# Mutating a minibinder against a DUF1080 protein

The target is a DUF1080 domain-containing protein from the Rhizobium/Agrobacterium group, possibly just one domain of it.

Target sequence: MIVEVQVTLKNIRSAAFPQVFLRYDGQGHVLPDGQGLGTANCQFDAGPWEAFHIDIVADGSVTIRSNQFPEIYLRMDGRNVSYGLDGGGGLVNGQTNAPGPYEHFVLVPQADGTVAIQSKAFPGIYLRLDGSHVTKFEDAGSGKVNAQIGIGPWEKFHIVDAAN

The site consists mostly of strands, with adjoining loops, and faces a 79-residue minibinder.

Starting binder: MPRWLEQPIEGLSEEERIEKAEEVRELMRANGVGVPSGSFSAEDLRALTTEQIRQILAAIWFLYPDLREEVDEILRRYQ

In silico complex, binder last:
């Protein structure tokens, strides 16, 4: 009767924006053809939509599952990400009946002690969080979460125990 | 954070790689890491590349701070 996966809930905190956290809201925005649902954006300070279960897969990747929406895994579609794309690209949302290929990530250590979160399906494409205007709690969240080629300041994170 | 997390593991024979993968599986089993995803077969172990082994160790290092010293020890001998 050991519940080993209960170890900890995690928040994914932006390194560049130290009070800004990855947020996932699984309500609405259902895309056709299985292309995911919900909204990934940012929140000032961590709450329920900023808590995730991060599990290690035997192939070296991880999955990132919403605690608030426990059937939904974080999803990244990196098809529309190109060099020089100002503001990032691609699509970060969630997926049910997961995890499939777009719901697997590789944690990539950075020299400064942060971690980048790379798409397994799109090598070289990284989770990006723009918290530049995220200065307070908003019910619907704010900011922008998408993808970028390479690792700049906005692709670096701290993974911490959920404060809740 | 140790420098080995940024660098590939090189110079391992197939036997050494499998031994390293077994050390990682045992670390995960002994500490309840990655269950249900942390259970894998002997066939899964033989299929892991050195890069995949490093990726698992990096994930453990970031997700389980209490295990960081154990992770560092597993790889220190091969850097």
């Amino acid at each position: 009767m050991i519940v080993e996966v209960q170890v900890t809930l995690k928040n994914i905190r932006s390194a560049a924006f130290p009070q800004v956290f990855l947020r996932y809201d699984g309500q609405g925005h259902v895309l056709p053809d299985g292309q995911g649902l919900g909204t990934a954006n940012c929140q000032f300070d961590a709450g329920p939509w900023e808590a995730f279960h991060i599990d290690i897969v035997a192939d070296g990747s991880v999955t990132i599952r919403s605690n608030q929406f426990p059937e939904i895994y974080l999803r990244m579609d990196g098809r529309n990400v190109s060099y020089g794309l100002d503001g990032g690209g691609g699509l970060v949302n969630g997926q049910t009946n997961a995890p499939g290929p777009y719901e697997h990530f590789v944690l990539v250590p950075q020299a400064d002690g942060t971690v980048a979160i790379q798409s397994k399906a799109f090598p070289g494409i990284y989770l990006r969080l723009d918290g530049s205007h995220v200065t307070k709690f908003e019910d619907a969240g704010s900011g922008k979460v998408n993808a970028q080629i390479g690792i700049g300041p906005w692709e670096k994170f701290h993974i911490v125990d959920a404060a809740n | 954070m140790p420098r080995w997390l940024e660098q590939p593991i090189e110079g391992l024979s197939e036997e050494e790689r499998i031994e390293k993968a077994e050390e990682v599986r045992e670390l995960m089993r002994a500490n309840g890491v990655g269950v249900p995803s942390g259970s894998f077969s002997a066939e899964d172990l033989r299929a892991l590349t050195t890069e995949q082994i490093r990726q698992i160790l990096a994930a453990i290092w970031f997700l389980y701070p209490d295990l960081r010293e154990e992770v560092d020890e597993i790889l220190r001998r091969y850097q």

All structures and outcomes here come from computation, not experiment. Each mutant is compared with the parent sequence, the best design so far.

## E6D/L63F

Binder loop residue Glu6 touches target Ala111. Leu63, in helix 3, packs against target Lys10, Ile54, Ile56, Leu107 and Ile159, and its backbone hydrogen-bonds to Lys10. What is the expected binding outcome of E6D/L63F?

Prediction: Probably greatly diminished binding. Phe63 keeps most contacts and reaches target Val62, but Asp6 only grazes the surface, and binder Met1 and Ala58 lose target Pro109. The ring may fit poorly, though neither mutation is isolated.

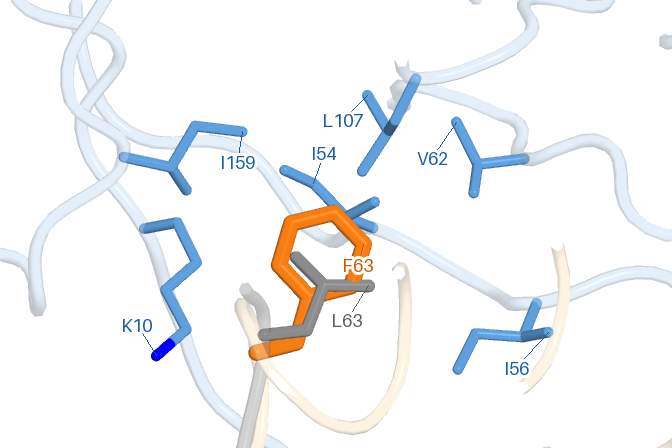
L63F near target Lys10, Ile54 and Ile56, with the old side chain gray, the new one orange and target residues blue. Only one of the repeated predictions is pictured each time, with dashes for its possible hydrogen bonds; the description keeps to bonds found in a majority of the models.

## I56S/L63Q

Binder Ile56, in helix 3, rests on target Gly60, while Leu63 occupies its largely hydrophobic patch. Would you expect I56S/L63Q to help the binder engage the target?

Prediction: No, it should hinder engagement severely. Ser56 and Gln63 hydrogen-bond to the backbones of target Gly60 and Ile54, respectively, but Gln63 loses target Ile56, Leu107 and Ile159. The new bonds apparently cannot replace nonpolar packing.

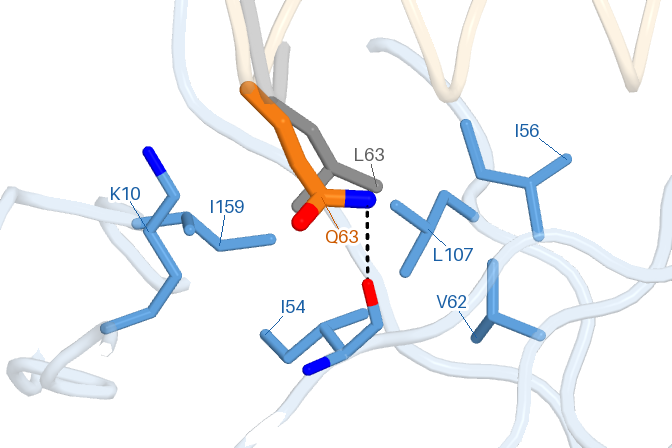
L63Q near target Ile54, Leu107 and Ile159.

## V35I

Binder loop residue Val35 has no lasting target contact. Does V35I leave affinity intact?

Prediction: Yes, modelled affinity is about the same. Ile35 reaches target Ala58, but this contact seems to add little, and the parent sequence stays.

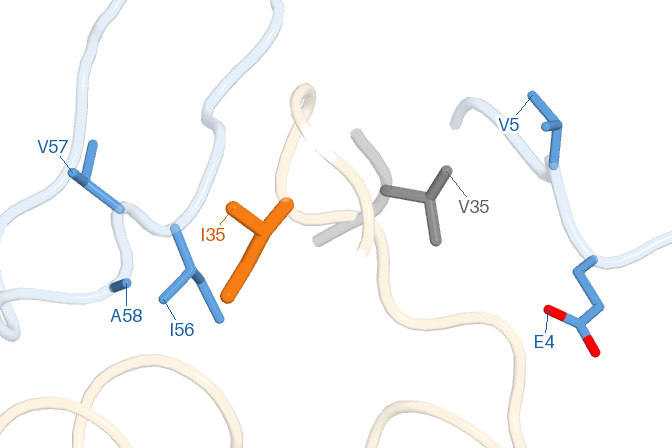
V35I near target Ile56, Val57 and Ala58.

## L63Q

Binder Leu63 contacts target Ile54, Ile56, Leu107 and Ile159. What should L63Q alone do to binding?

Prediction: Probably diminish it. Gln63 again bonds to the target Ile54 backbone and loses the other three, suggesting that an amide suits this patch poorly. The drop is smaller than with I56S/L63Q, so I56S likely carries its own cost.

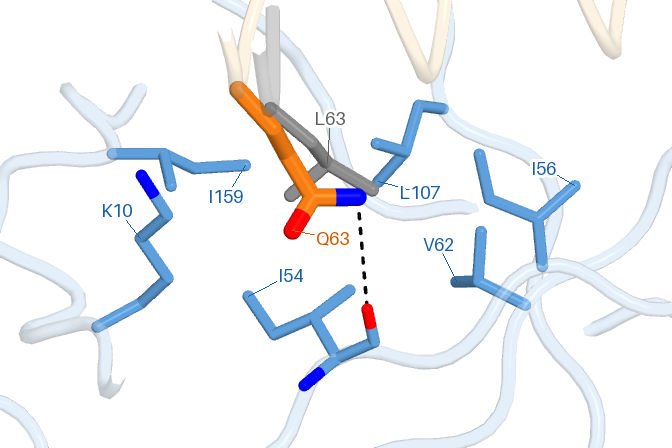
L63Q near target Lys10, Ile54 and Ile56.

## A59W

Binder Ala59, in helix 3, sits against target Ile56. Would A59W help engagement?

Prediction: No, it should hinder it greatly. No reliable bound arrangement emerges, so new contacts cannot be assigned. Tryptophan may simply be too large here.

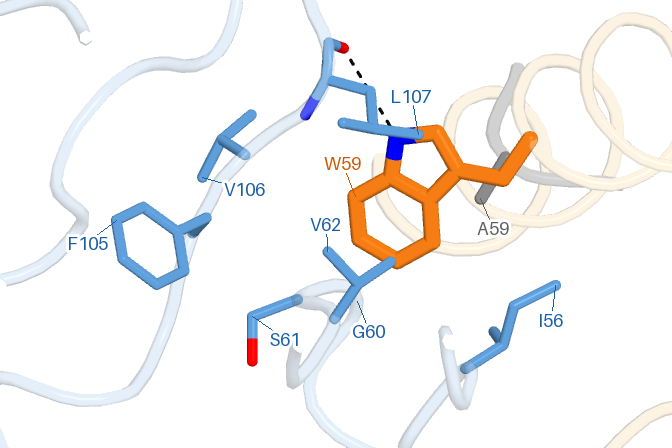
A59W near target Ile56, Val62 and Leu107.

## G34S/A58I

Binder Gly34, in a loop, grazes target Ile56, and binder Ala58, in helix 3, touches target Pro109. Does G34S/A58I leave affinity intact?

Prediction: No, computed affinity actually increases, and this mutant becomes the parent sequence. Ile58 spans target Leu107 and Pro109, while Ser34 brushes target Asp55 and Ile56. Binder Ile56 shifts from target Gly60 to target Ile56, and Glu6 loses target Ala111. Extra nonpolar packing is a plausible reason, but either mutation could be responsible.

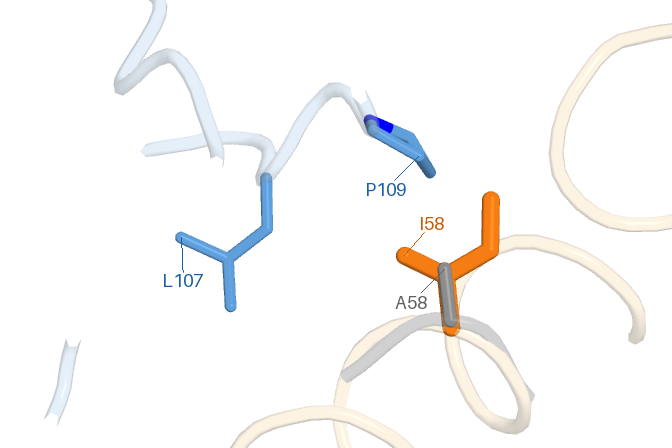
A58I beside target Leu107 and Pro109.

## E6F

Binder Glu6 now lacks a steady target contact. What is the expected outcome of E6F?

Prediction: Probably improved binding, so E6F joins the parent sequence. Phe6 lies against target Pro109, Gln110 and Ala111, where a ring plausibly covers surface that glutamate leaves exposed. Elsewhere, binder Val33 gains packing on target Ile56, and Ser34 forms a backbone-to-backbone hydrogen bond with it.

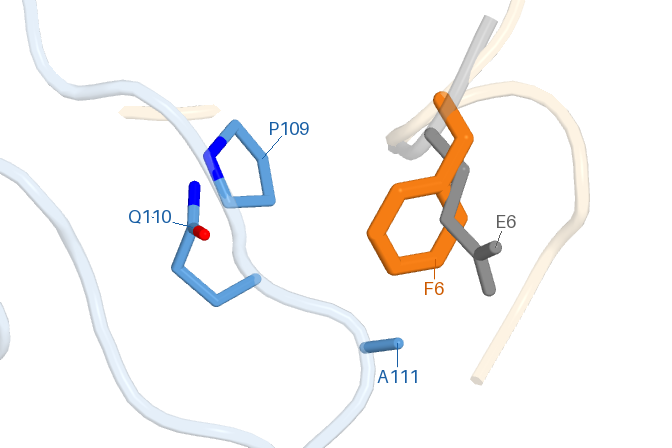
E6F beside target Pro109, Gln110 and Ala111.

## S34T/A59K

Binder Ser34 hydrogen-bonds to target Asp55 and the Ile56 backbone, while binder Ala59 packs on that same isoleucine. Would you expect S34T/A59K to help?

Prediction: No, engagement should suffer badly. Thr34 keeps the Asp55 bond but loses the backbone pairing. Lys59 touches more of the target, including Val62, Val106 and Leu107, and bonds to the Gly60 backbone. Crowding a charge among nonpolar residues may be costly, as A59W also hints at limited room, but S34T could share the blame.

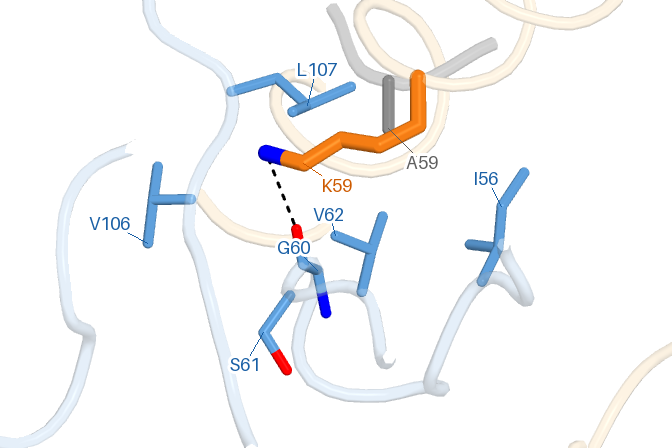
A59K near target Gly60, Val62 and Leu107.

## L5N

Binder loop residue Leu5 rests on target Pro109. Does affinity survive L5N?

Prediction: No, modelled affinity drops sharply. Asn5 makes no stable contact, and neighboring Phe6 loses target Gln110 and Ala111. Leucine probably both covers the proline and positions the binder's N-terminal loop.

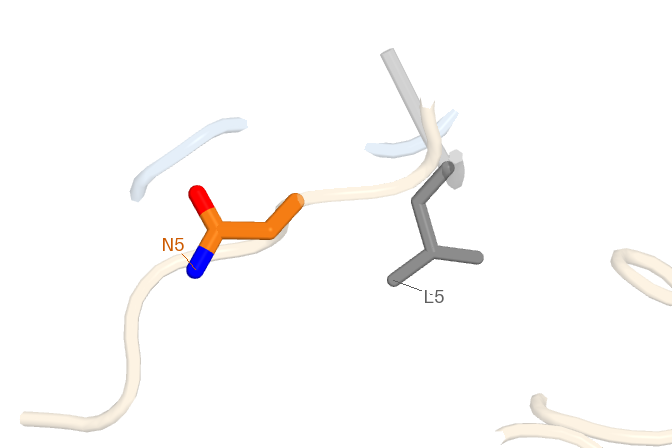
L5N, with the old binder overlaid on the new pose and no target residue near enough to draw.

## L63D

Binder Leu63 currently packs on target Ile54, Ile56 and Ile159. What binding outcome would L63D have?

Prediction: Probably much weaker binding. Asp63 retains the backbone bond to target Lys10 but packs only on Ile54, and the binder shifts. Placing a carboxylate against hydrophobic side chains likely costs too much.

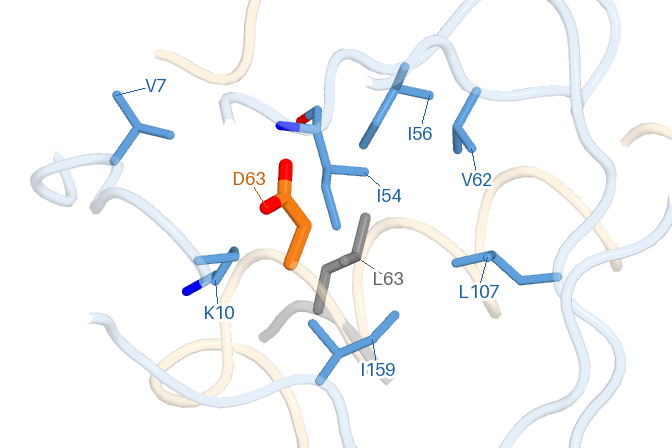
L63D near target Lys10, Ile54 and Ile159.

## S34A

Binder Ser34 makes hydrogen bonds with target Asp55 and Ile56. Should S34A help the binder engage?

Prediction: No, it should hinder engagement. Ala34 makes neither bond, and binder Val33 and Phe40 lose target Ile56. The serine hydroxyl may help hold this loop against the target strand.

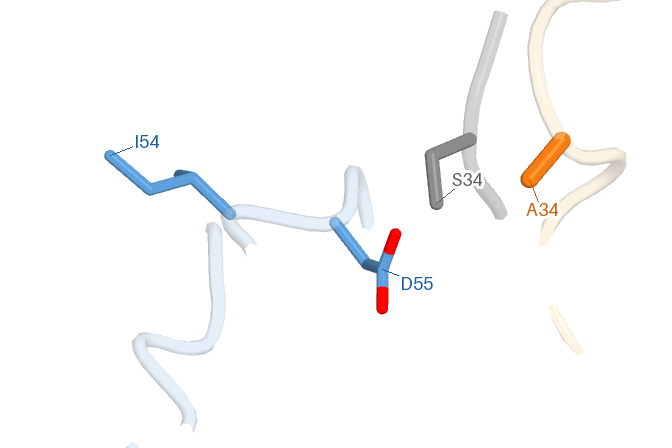
S34A near target Ile54 and Asp55.

## F6M

Binder Phe6 covers target Pro109, Gln110 and Ala111. Does F6M leave affinity intact?

Prediction: No, computed affinity falls. Met6 touches the same three residues, so local contacts do not explain it, although binder Ser34 loses both hydrogen bonds. A rigid ring may seat the binder better than a flexible chain.

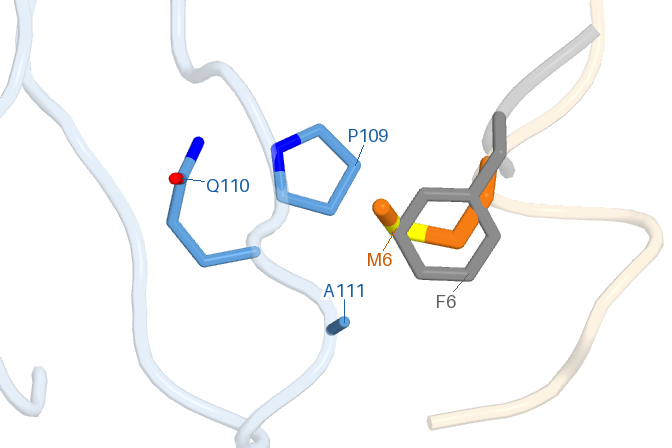
F6M beside target Pro109, Gln110 and Ala111.

## F40Y

Binder loop residue Phe40 lies against target Ile56, Val57 and Ala58. What is the expected outcome of F40Y?

Prediction: Probably diminished binding. Tyr40 keeps all three contacts and adds a hydrogen bond to the Val57 backbone, while binder Met1 loses target Ala111. These contacts offer no clear explanation; the hydroxyl may cost more to desolvate than its bond repays.

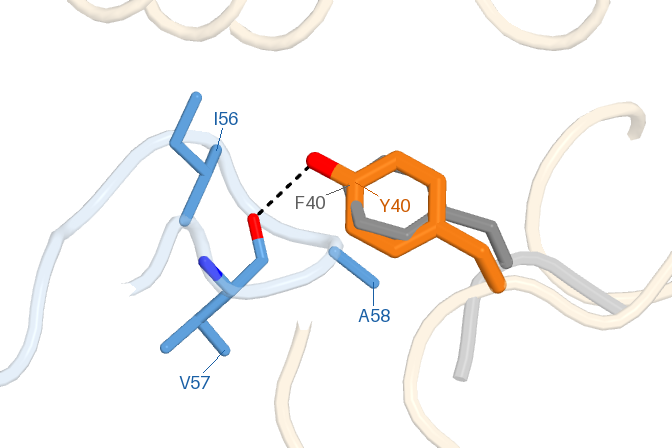
F40Y beside target Ile56, Val57 and Ala58.

## F6S/F62V

Binder Phe6 covers target Pro109 through Ala111, and Phe62, in helix 3, contacts target Pro109, Thr114 and Val115. Would F6S/F62V aid engagement?

Prediction: No, it should hinder it. Ser6 has no lasting contact, and Val62 keeps target Val115 and gains Leu107 but loses Pro109 and Thr114. Reduced coverage around the proline is a likely cause, though the two effects cannot be separated.

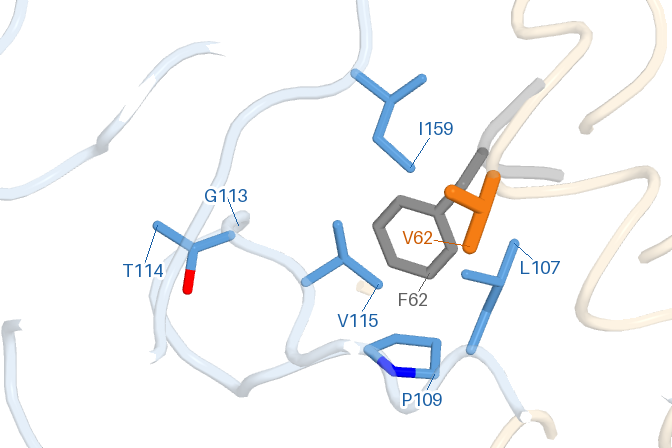
F62V near target Leu107, Pro109 and Val115.

## F6Y/Q52F

Binder Phe6 touches target Pro109, Gln110 and Ala111, while Gln52, in helix 3, rests on target Asp59. Is affinity preserved by F6Y/Q52F?

Prediction: No, modelled affinity drops steeply. Tyr6 keeps Pro109 and bonds to the Gln110 backbone but stops packing on Gln110 and Ala111. Phe52 still meets Asp59, an acidic partner that may suit a nonpolar ring poorly. Either mutation could account for the loss.

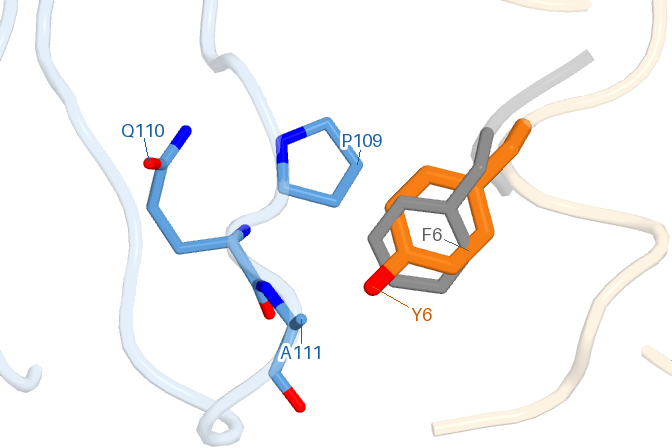
F6Y beside target Pro109, Gln110 and Ala111.

## I56A/F62D

Binder Ile56 packs on target Ile56 and Gly60, and binder Phe62 on target Pro109, Thr114 and Val115. What would I56A/F62D do to binding?

Prediction: Probably weaken it. Both replacements only skim the target, and binder Ile58 loses target Leu107. Removing two hydrophobic side chains and adding a charge likely loosens helix 3, with each mutation's share unknown.

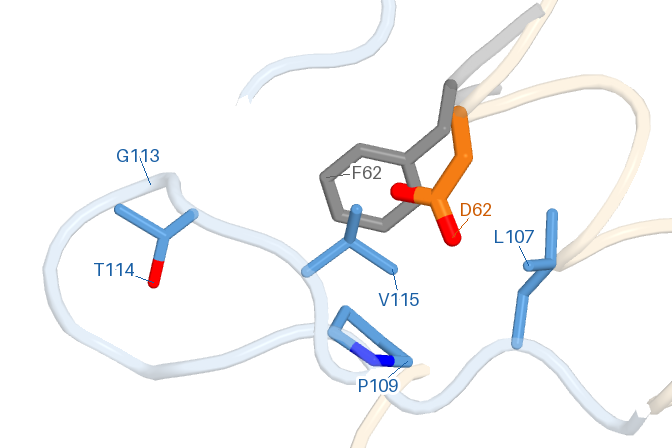
F62D near target Pro109, Thr114 and Val115.

## Q55G

Binder Gln55, in helix 3, lies on target Gly60 and Val106. Would you expect Q55G to help?

Prediction: No, engagement should decline. Gly55 loses Val106 and merely brushes Gly60, and binder Ser34 loses its bond to target Asp55. Besides removing packing, glycine may destabilize the helix.

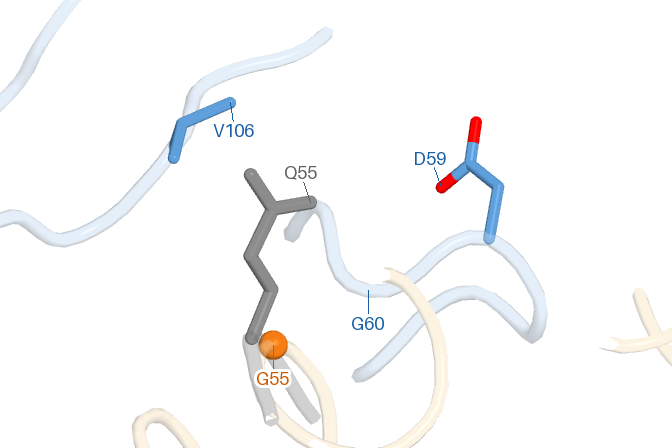
Q55G near target Asp59, Gly60 and Val106.

## The resulting design

The best design carries E6F/G34S/A58I. It is predicted to bind far better than the start, with a confidently modelled interface.

Final binder: MPRWLFQPIEGLSEEERIEKAEEVRELMRANGVSVPSGSFSAEDLRALTTEQIRQILIAIWFLYPDLREEVDEILRRYQ

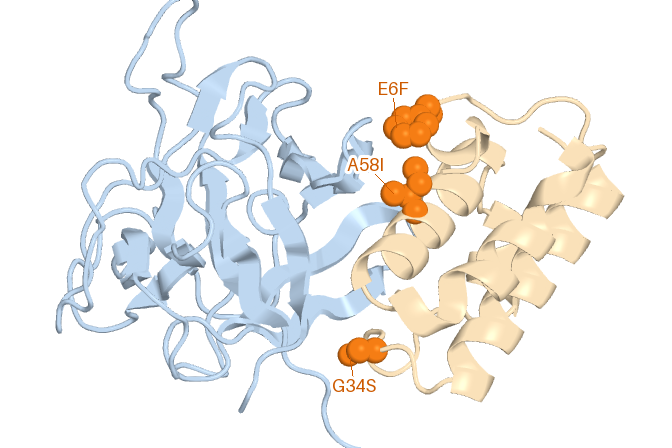
The final complex, with the target pale blue, the binder pale orange and the changed side chains as orange spheres.

## What this target wants

The predictions favor nonpolar coverage of two areas. Around target Pro109, they favor binder Leu5 and Phe6, with phenylalanine outperforming methionine and glutamate at position 6. Binder Ile58 and Phe62 also belong to the best arrangement, though their evidence comes from paired mutations.

Around target Ile54, Ile56 and Ile159, they favor binder Leu63, a small residue at position 59, Phe40 and probably isoleucine at position 56. Alongside this packing, binder Ser34 supplies hydrogen bonds to target Asp55 and the Ile56 backbone, and binder Gln55 covers target Gly60 and Val106.

The predictions disfavor polar replacements at binder positions 5 and 63, bulk at 59 and glycine at 55. Extra contacts alone are a poor guide: Gln63, Lys59 and Tyr40 each add a hydrogen bond, yet all appear in mutants expected to bind more weakly.